Q: What is the starting design, and how does it sit on its target?
The target, pirin-like protein YhaK: MITTRTARQCGQADYGWLQARYTFSFGHYFDPKLLGYASLRVLNQEVLAPGAAFQPRTYPKVDILNVILDGEAEYRDSEGNHVQASAGEALLLSTQPGVSYSEHNLSKDKPLTRMQLWLDACPQRENPLIQKLALNMGKQQLIASPEGAMGSLQLRQQVWLHHIVLDKGESANFQLHGPRAYLQSIHGKFHALTHHEEKAALTCGDGAFIRDEANITLVADSPLRALLIDLPV
The 85-residue minibinder: QSEEEEDPELQAELFIDLPLLHYQLIDQGAANDKKLSKKIAKLYKKLAEGKFTEEDLDEFVEESGVDFDDDMLERMRRLLRRRNR

Predicted starting complex, target first:
Amino acid sequence: MITTRTARQCGQADYGWLQARYTFSFGHYFDPKLLGYASLRVLNQEVLAPGAAFQPRTYPKVDILNVILDGEAEYRDSEGNHVQASAGEALLLSTQPGVSYSEHNLSKDKPLTRMQLWLDACPQRENPLIQKLALNMGKQQLIASPEGAMGSLQLRQQVWLHHIVLDKGESANFQLHGPRAYLQSIHGKFHALTHHEEKAALTCGDGAFIRDEANITLVADSPLRALLIDLPV
Amino acid sequence: QSEEEEDPELQAELFIDLPLLHYQLIDQGAANDKKLSKKIAKLYKKLAEGKFTEEDLDEFVEESGVDFDDDMLERMRRLLRRRNR
């Protein structure tokens, strides 16, 4: 079953220094039916103005994954780490109590655009505080996984995150680890197909809930960049 | 950081901190409590309207019985005291 979550249905915010789209309840946006999806709690697209920053904050144990879409970010933690990530990179914060993190757009004249995910973290897992990965911009790339397979970012949860780049008319097929996934367009038009011949058409910024499906096929109707978040638990 | 005469840090902090409070409620299995779900919904509304107070936070924490992160609660209390003027 495919249930669309259009960009227009998402929460919207504009504070001048920050523009945001919230897929689930976040900031001022609240819908009691949209608290997350399985272990996925946050899926936000945000634009930080030049010189803007989120101040240092401690987090409970949660994985915060950033896909840099445009511009450059610097991530800092209270352990003295400073790590930059540019467009075409993903950066994972494996947060833990007692460590604070901040996010900075240090550019004087360019906005930072990034997608951010919050994923539940298994209490028993220990990971590096900060991990970074270069996106190969290929047809499909596993960019995050529980064990860091194929050089992917290592998560503290049973989640497989795929980055997808298709030319018009190309397709990609995914076998899911369980019955559910979340599908997010970054830009481009496509349709998703299930084994049961269900289909949904999606455009820039749209997403979809996938339920009770073991396989999904994406077909690009224009040049496509997307995320598939495989959520078995 | 493009700060001016306003305090955008105060707004950004609370807009992240309330979802984090809510996350801890869900993570500890309290989201199925209909009374707590209605109360958290009211906190989101109060935050959006600029009416969220330290008393609102403290009442919610006490009623929830959830073990929230202490550093987060102390930060939220400090920010809310600044807004309650």
């Amino acid at each position: 079953m495919i249930t669309t979550r259009t960009a227009r249905q998402c929460g919207q915010a504009d504070y001048g220094w920050l523009q945001a789209r919230y897929t689930f309840s976040f900031g001022h946006y609240f819908d009691p039916k949209l608290l997350g999806y399985a272990s996925l709690r946050v899926l936000n697209q945000e634009v930080l103005a030049p010189g803007a920053a989120f101040q240092p904050r401690t987090y409970p144990k949660v994985d915060i994954l950033n896909v840099i879409l445009d511009g450059e970010a610097e991530y800092r933690d209270s352990e003295g780490n400073h790590v930059q990530a540019s467009a075409g990179e993903a950066l994972l914060l494996s947060t833990q109590p007692g460590v604070s993190y901040s996010e900075h757009n240090l550019s004087k004249d360019k906005p930072l655009t990034r997608m951010q995910l919050w994923l539940d973290a298994c209490p028993q897992r220990e990971n590096p505080l900060i991990q970074k990965l270069a996106l190969n911009m290929g047809k499909q790339q596993l960019i995050a996984s529980p064990e860091g397979a194929m050089g992917s970012l290592q998560l503290r949860q049973q989640v497989w995150l795929h980055h997808i780049v298709l030319d018009k008319g190309e397709s990609a097929n995914f076998q899911l680890h369980g019955p559910r996934a979340y599908l997010q367009s970054i830009h481009g038009k496509f349709h998703a197909l299930t084994h049961h011949e269900e289909k949904a058409a999606l455009t820039c910024g749209d997403g979809a809930f996938i339920r009770d499906e073991a396989n999904i096929t994406l077909v690009a109707d224009s040049p496509l960049r997307a995320l598939l978040i495989d959520l078995p638990v | 950081q493009s700060e001016e005469e306003e305090d955008p840090e105060l707004q950004a902090e609370l807009f992240i901190d309330l979802p984090l409070l809510h996350y801890q409620l869900i993570d500890q299995g309290a989201a199925n409590d209909k009374k707590l779900s209605k109360k958290i919904a009211k906190l989101y509304k109060k935050l959006a309207e600029g009416k969220f107070t330290e008393e609102d936070l403290d009442e919610f924490v006490e009623e929830s019985g959830v073990d929230f992160d202490d550093d987060m609660l102390e930060r939220m209390r400090r920010l809310l005291r600044r807004r309650n003027r």

A: All structures and outcomes here are computed predictions, not measurements. The binder's first helix makes most of the contacts, largely with target loops. Its Glu13 and Asp17 form salt bridges with target Arg57, while its Ile16, Leu20 and Tyr23 lie against target Phe54, Trp118 and Pro60, respectively. Its second helix covers target Phe30.

Q: Does p.Arg75Glu favour binding or disfavour it?

A: The prediction disfavours it. Binder Arg75, in the fourth helix, sits near the likewise positive target Arg57. Glutamate might seem a natural partner, but it forms no salt bridge and only grazes target Pro56. The contacts don't explain the loss.

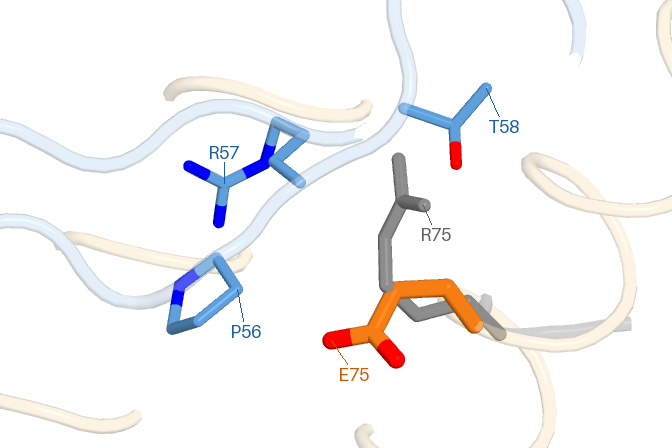
The p.Arg75Glu change near target Pro56, Arg57 and Thr58, with the old side chain gray, the new one orange and target residues blue. Dashes in these pictures mark polar contacts in a single prediction; some don't hold up in repeat predictions, and the text doesn't count them.

Q: Does p.Tyr44Lys make a better binder?

A: No, a worse one is predicted. Lysine still touches target Phe30 and adds hydrogen bonds to the target backbone, but binder Phe15 loses its backbone hydrogen bond to target Gly27. A flexible, charged chain may cover Phe30 less well than a ring.

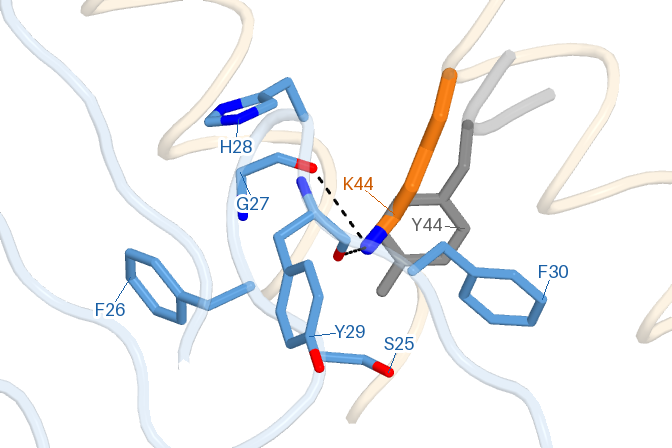
The p.Tyr44Lys change beside target Gly27, Tyr29 and Phe30.

Q: Does p.Asp71Ala loosen the hold on the target?

A: No, the modelled hold is about the same. Either side chain only brushes target Thr58, so this fourth-helix position seems to contribute little. The starting design remains the incumbent.

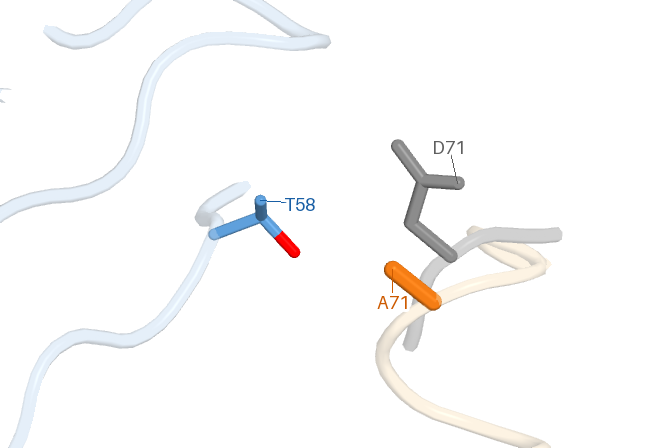
The p.Asp71Ala change beside target Thr58.

Q: Is p.Glu13Asn/p.Ile16Tyr a downgrade from the incumbent?

A: Yes, a predicted downgrade. Binder Tyr16 reaches target Phe26 and hydrogen-bonds to target Glu46, but neutral Asn13 replaces the salt bridge to target Arg57 with hydrogen bonds. The binder's backbone bond to target Gly27 also goes. Losing the charge pair may matter, though neither change is isolated.

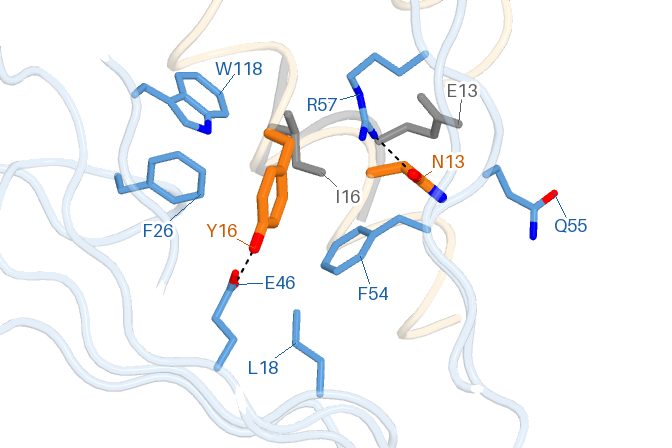
The p.Glu13Asn/p.Ile16Tyr changes among target Phe26, Glu46, Phe54 and Arg57.

Q: Does p.Gln1Leu favour binding or disfavour it?

A: It favours predicted binding, and this variant becomes the incumbent. Neither residue at the binder's tip makes lasting contact with the target. Binder Pro8 gains a backbone hydrogen bond to target Trp17, so any effect is probably indirect.

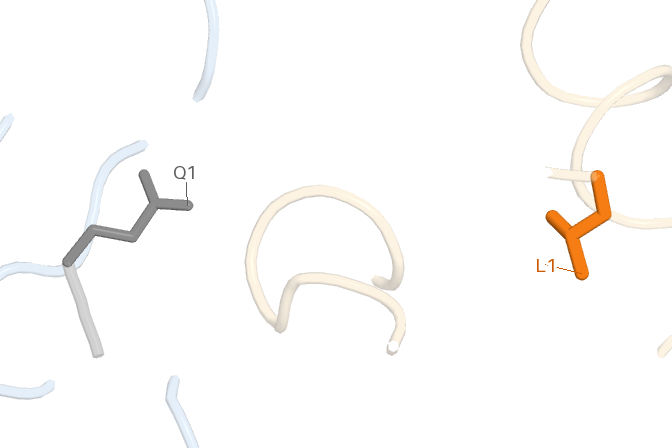
The p.Gln1Leu change, with the old binder laid onto the new pose and no target residue close enough to draw.

Q: Does p.Pro8Glu/p.Glu9Gln improve the binder?

A: No, it is predicted to be worse. Early in the first helix, Gln9 settles against target Trp17, but Glu8 only skims target Tyr15 and lacks proline's backbone bond to Trp17. That trade may be a poor one.

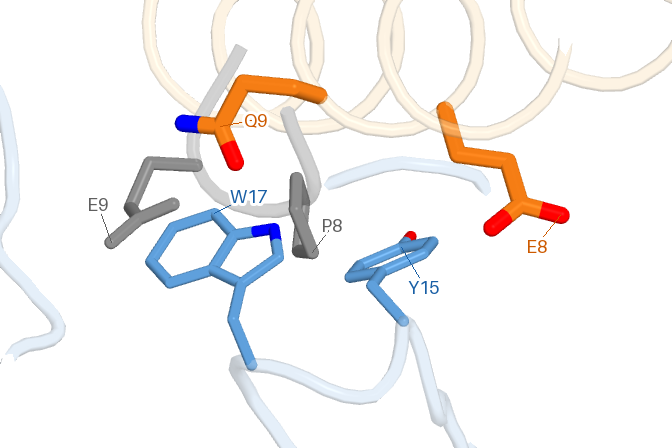
The p.Pro8Glu/p.Glu9Gln changes near target Tyr15 and Trp17, with the old binder laid onto the new pose.

Q: Does p.Pro8Arg/p.Pro19Ser reduce the hold?

A: No, the computed hold becomes firmer, and both changes are kept. Binder Arg8 gives up the Trp17 bond but lies against target Tyr15 and hydrogen-bonds to its backbone. Binder Ser19 keeps proline's contact with target Phe26 and bonds to the backbone of target Gly27, as binder Phe15 loses its own bond there. Removing a mid-helix proline may also steady the helix, but the credit cannot be divided.

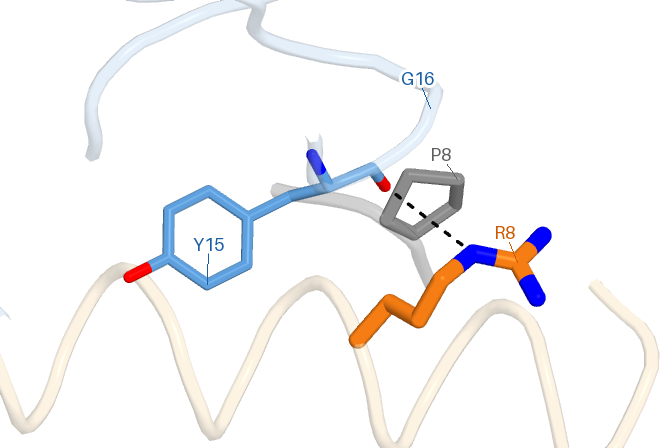
The p.Pro8Arg change beside target Tyr15 and Gly16, with the old binder laid onto the new pose.

Q: Should p.Tyr23Val count as a downgrade?

A: Yes, a large one in the prediction. Binder Tyr23 spans target Arg41, Pro60 and Val62 and hydrogen-bonds to target Asp120. Valine touches Arg41 and target Trp118 but loses the rest, suggesting that this site needs both reach and a polar tip.

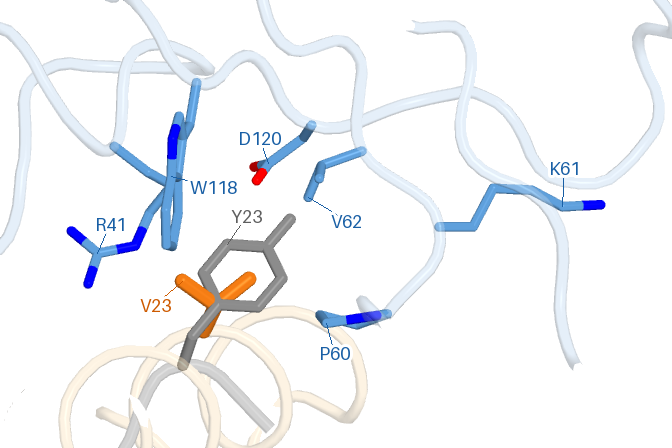
The p.Tyr23Val change among target Arg41, Pro60, Val62, Trp118 and Asp120.

Q: Does p.Ala41Asn/p.Tyr44Leu favour binding or disfavour it?

A: Neither, the prediction suggests, so the incumbent stays. On the second helix, Asn41 loses alanine's contact with target Phe30, while Leu44 still covers that ring. A nonpolar side chain may suffice at 44, though the binder's pose shifts, which clouds the comparison.

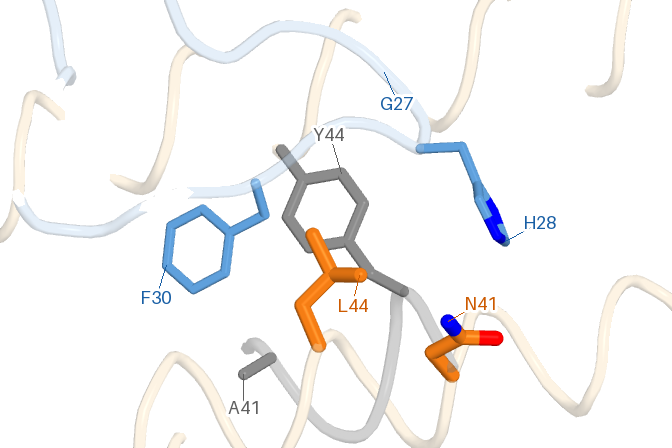
The p.Ala41Asn/p.Tyr44Leu changes near target Gly27, His28 and Phe30.

Q: Does p.Glu13Gln/p.Ser19Glu make a better binder?

A: No, a far worse one is predicted. The variant has no reliable placement, so its contacts are unknown. Binder Gln13 lacks the charge that paired with target Arg57, and Glu19 puts a larger, charged group where serine fitted against target Phe26 and Gly27. Either could be responsible.

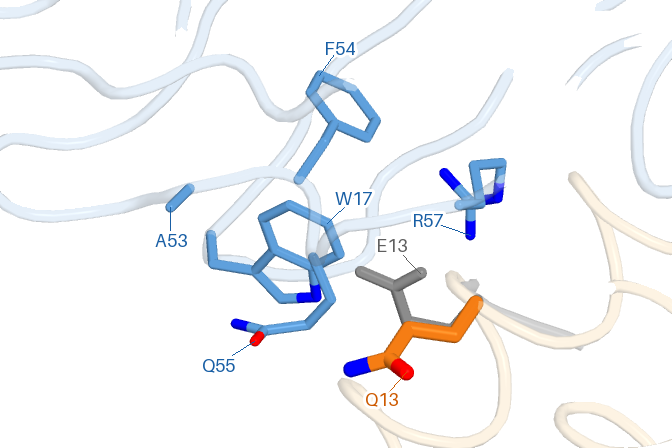
The p.Glu13Gln change near target Gln55 and Arg57, with the variant laid onto the earlier design's pose.

Q: Does p.Ile16Phe weaken the hold?

A: No, the modelled hold strengthens, giving a new incumbent. Binder Phe16 meets the same target residues as isoleucine: Phe26, Phe54 and Arg57. Its broad ring plausibly fills this aromatic site better, even as binder Glu13 slips away from target Gln55.

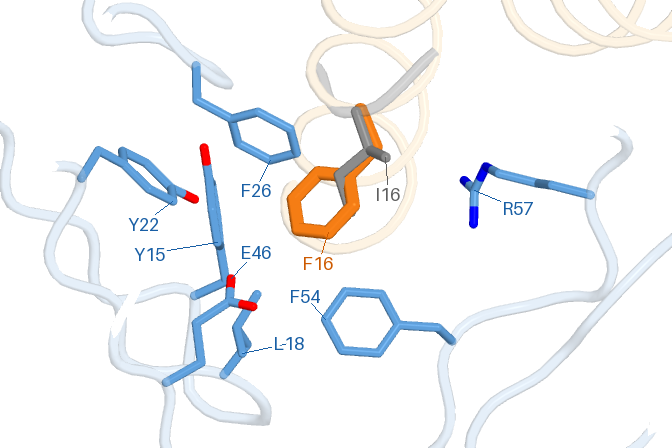
The p.Ile16Phe change among target Phe26, Phe54 and Arg57.

Q: Is p.Tyr23Arg/p.Ile26Val a step down from the incumbent?

A: Yes, a steep predicted drop. Binder Arg23 forms a salt bridge with target Asp120, but brings positive charge beside target Arg41 and loses target Pro60 and Val62. The shorter binder Val26 lets go of target Leu35 and Arg41. Both changes may contribute, and the new salt bridge does not appear to compensate.

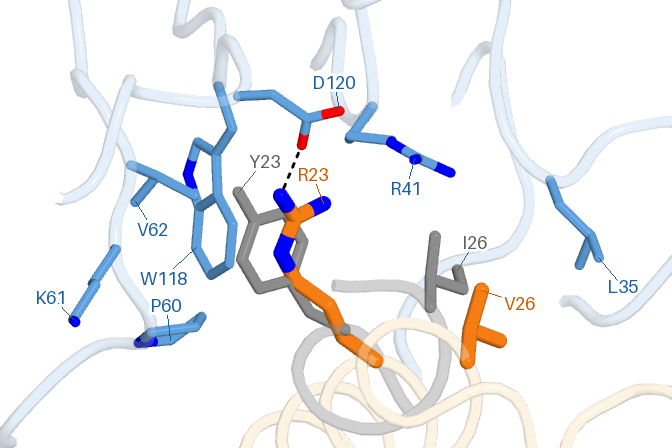
The p.Tyr23Arg/p.Ile26Val changes near target Leu35, Arg41, Pro60 and Asp120.

Q: Does p.Ala12Glu/p.Phe16Tyr favour binding or disfavour it?

A: The prediction favours it, and both changes carry forward. Binder Glu12 stays against target Tyr15 and hydrogen-bonds to target Trp17, which alanine only touched. Binder Tyr16 keeps the ring contacts and adds packing and a hydrogen bond with target Tyr59. Tyrosine fared worse alongside Asn13, so its value may depend on its neighbours, including Glu13.

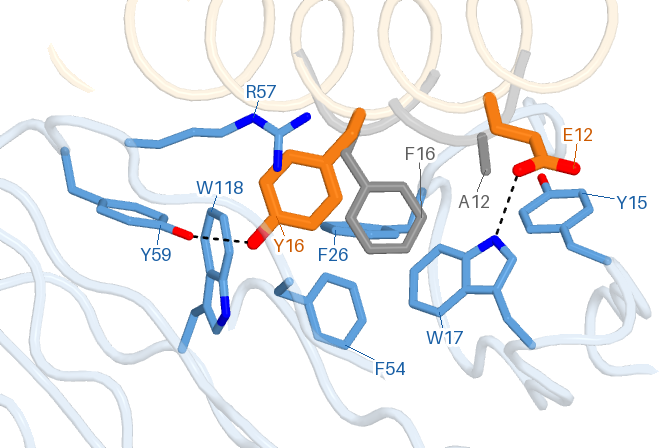
The p.Ala12Glu/p.Phe16Tyr changes among target Tyr15, Trp17, Phe26, Phe54 and Tyr59.

Q: Does p.Phe15Tyr/p.Arg75Lys improve the binder?

A: No, it is expected to bind less well. The binder's new tyrosine rests on target Gly27 and His28 as phenylalanine did, gaining no hydrogen bond. Binder Lys75 keeps a positive charge near target Arg57 but loses the packing that arginine now makes there. Either change may carry the cost.

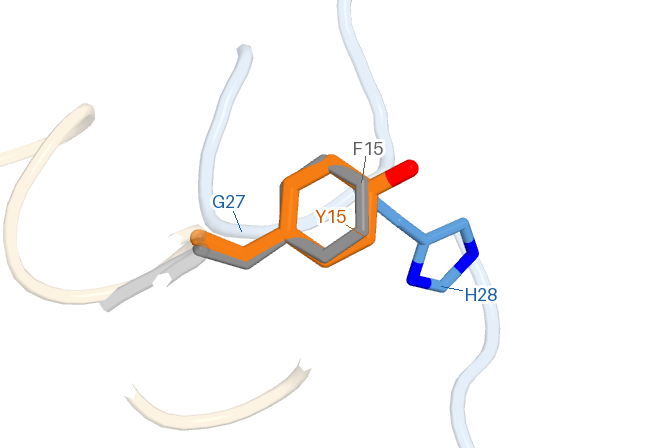
The p.Phe15Tyr change beside target Gly27 and His28.

Q: Does p.Glu12Leu/p.Phe15Tyr reduce the hold?

A: Yes, the predicted hold is reduced. Binder Leu12 lies against target Tyr15, Trp17 and Leu18 but cannot make glutamate's hydrogen bond, although binder Glu9 now bonds to Trp17. Binder Tyr16 loses target Tyr59, and the tyrosine at binder position 15 again adds no contact. That tyrosine appears in two weaker variants, but never alone.

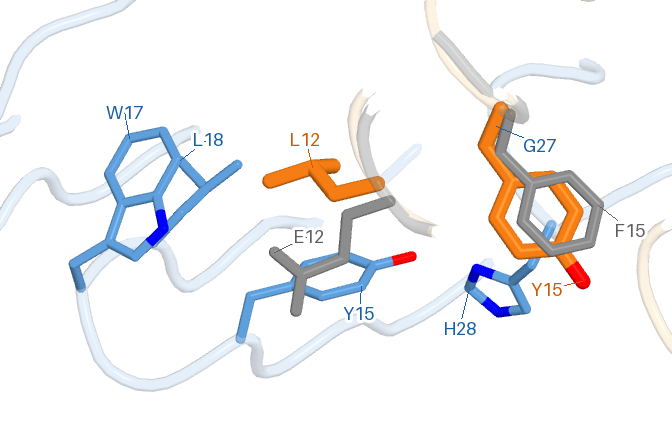
The p.Glu12Leu/p.Phe15Tyr changes near target Tyr15, Trp17, Leu18, Gly27 and His28.

Q: Which design comes out best?

A: The incumbent, which differs from the start by p.Gln1Leu/p.Pro8Arg/p.Ala12Glu/p.Ile16Tyr/p.Pro19Ser. It is predicted to bind far better, with a confidently modelled interface.
Its sequence: LSEEEEDRELQEELFYDLSLLHYQLIDQGAANDKKLSKKIAKLYKKLAEGKFTEEDLDEFVEESGVDFDDDMLERMRRLLRRRNR

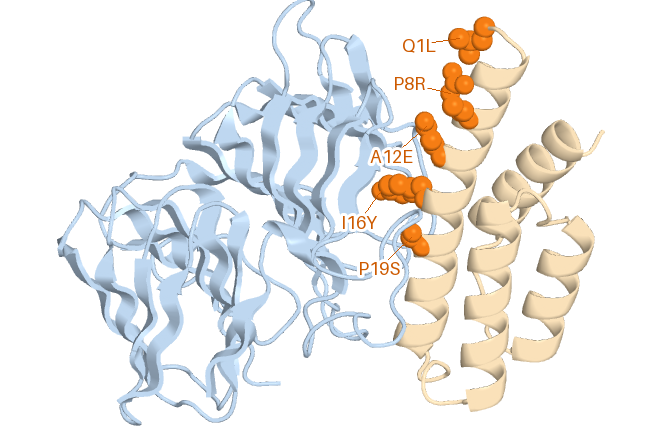
The final complex, with the target pale blue, the binder pale orange and side chains that differ from the start as orange spheres.

Q: What does this target want from a binder?

A: The predictions favour a first helix anchored by two aromatic residues: one at binder position 16, among target Phe26, Phe54 and Tyr59, and tyrosine at 23, reaching target Pro60, Val62 and Asp120. Each has support from a single change.

Paired changes suggest keeping binder Glu13 opposite target Arg57, Glu12 by target Trp17, a small polar residue at 19 by target Gly27, and Ile26 against target Leu35. Binder Asp17 and Leu20 also contact the target but are never varied. Target Phe30 seems to prefer nonpolar cover from binder position 44.

The predictions argue against valine at binder position 23, lysine at 44 and glutamate at 75, and less firmly against arginine at 23, a neutral 13 and tyrosine at 15. An added hydrogen bond or charge pair is no assurance of a predicted gain when existing contacts are lost.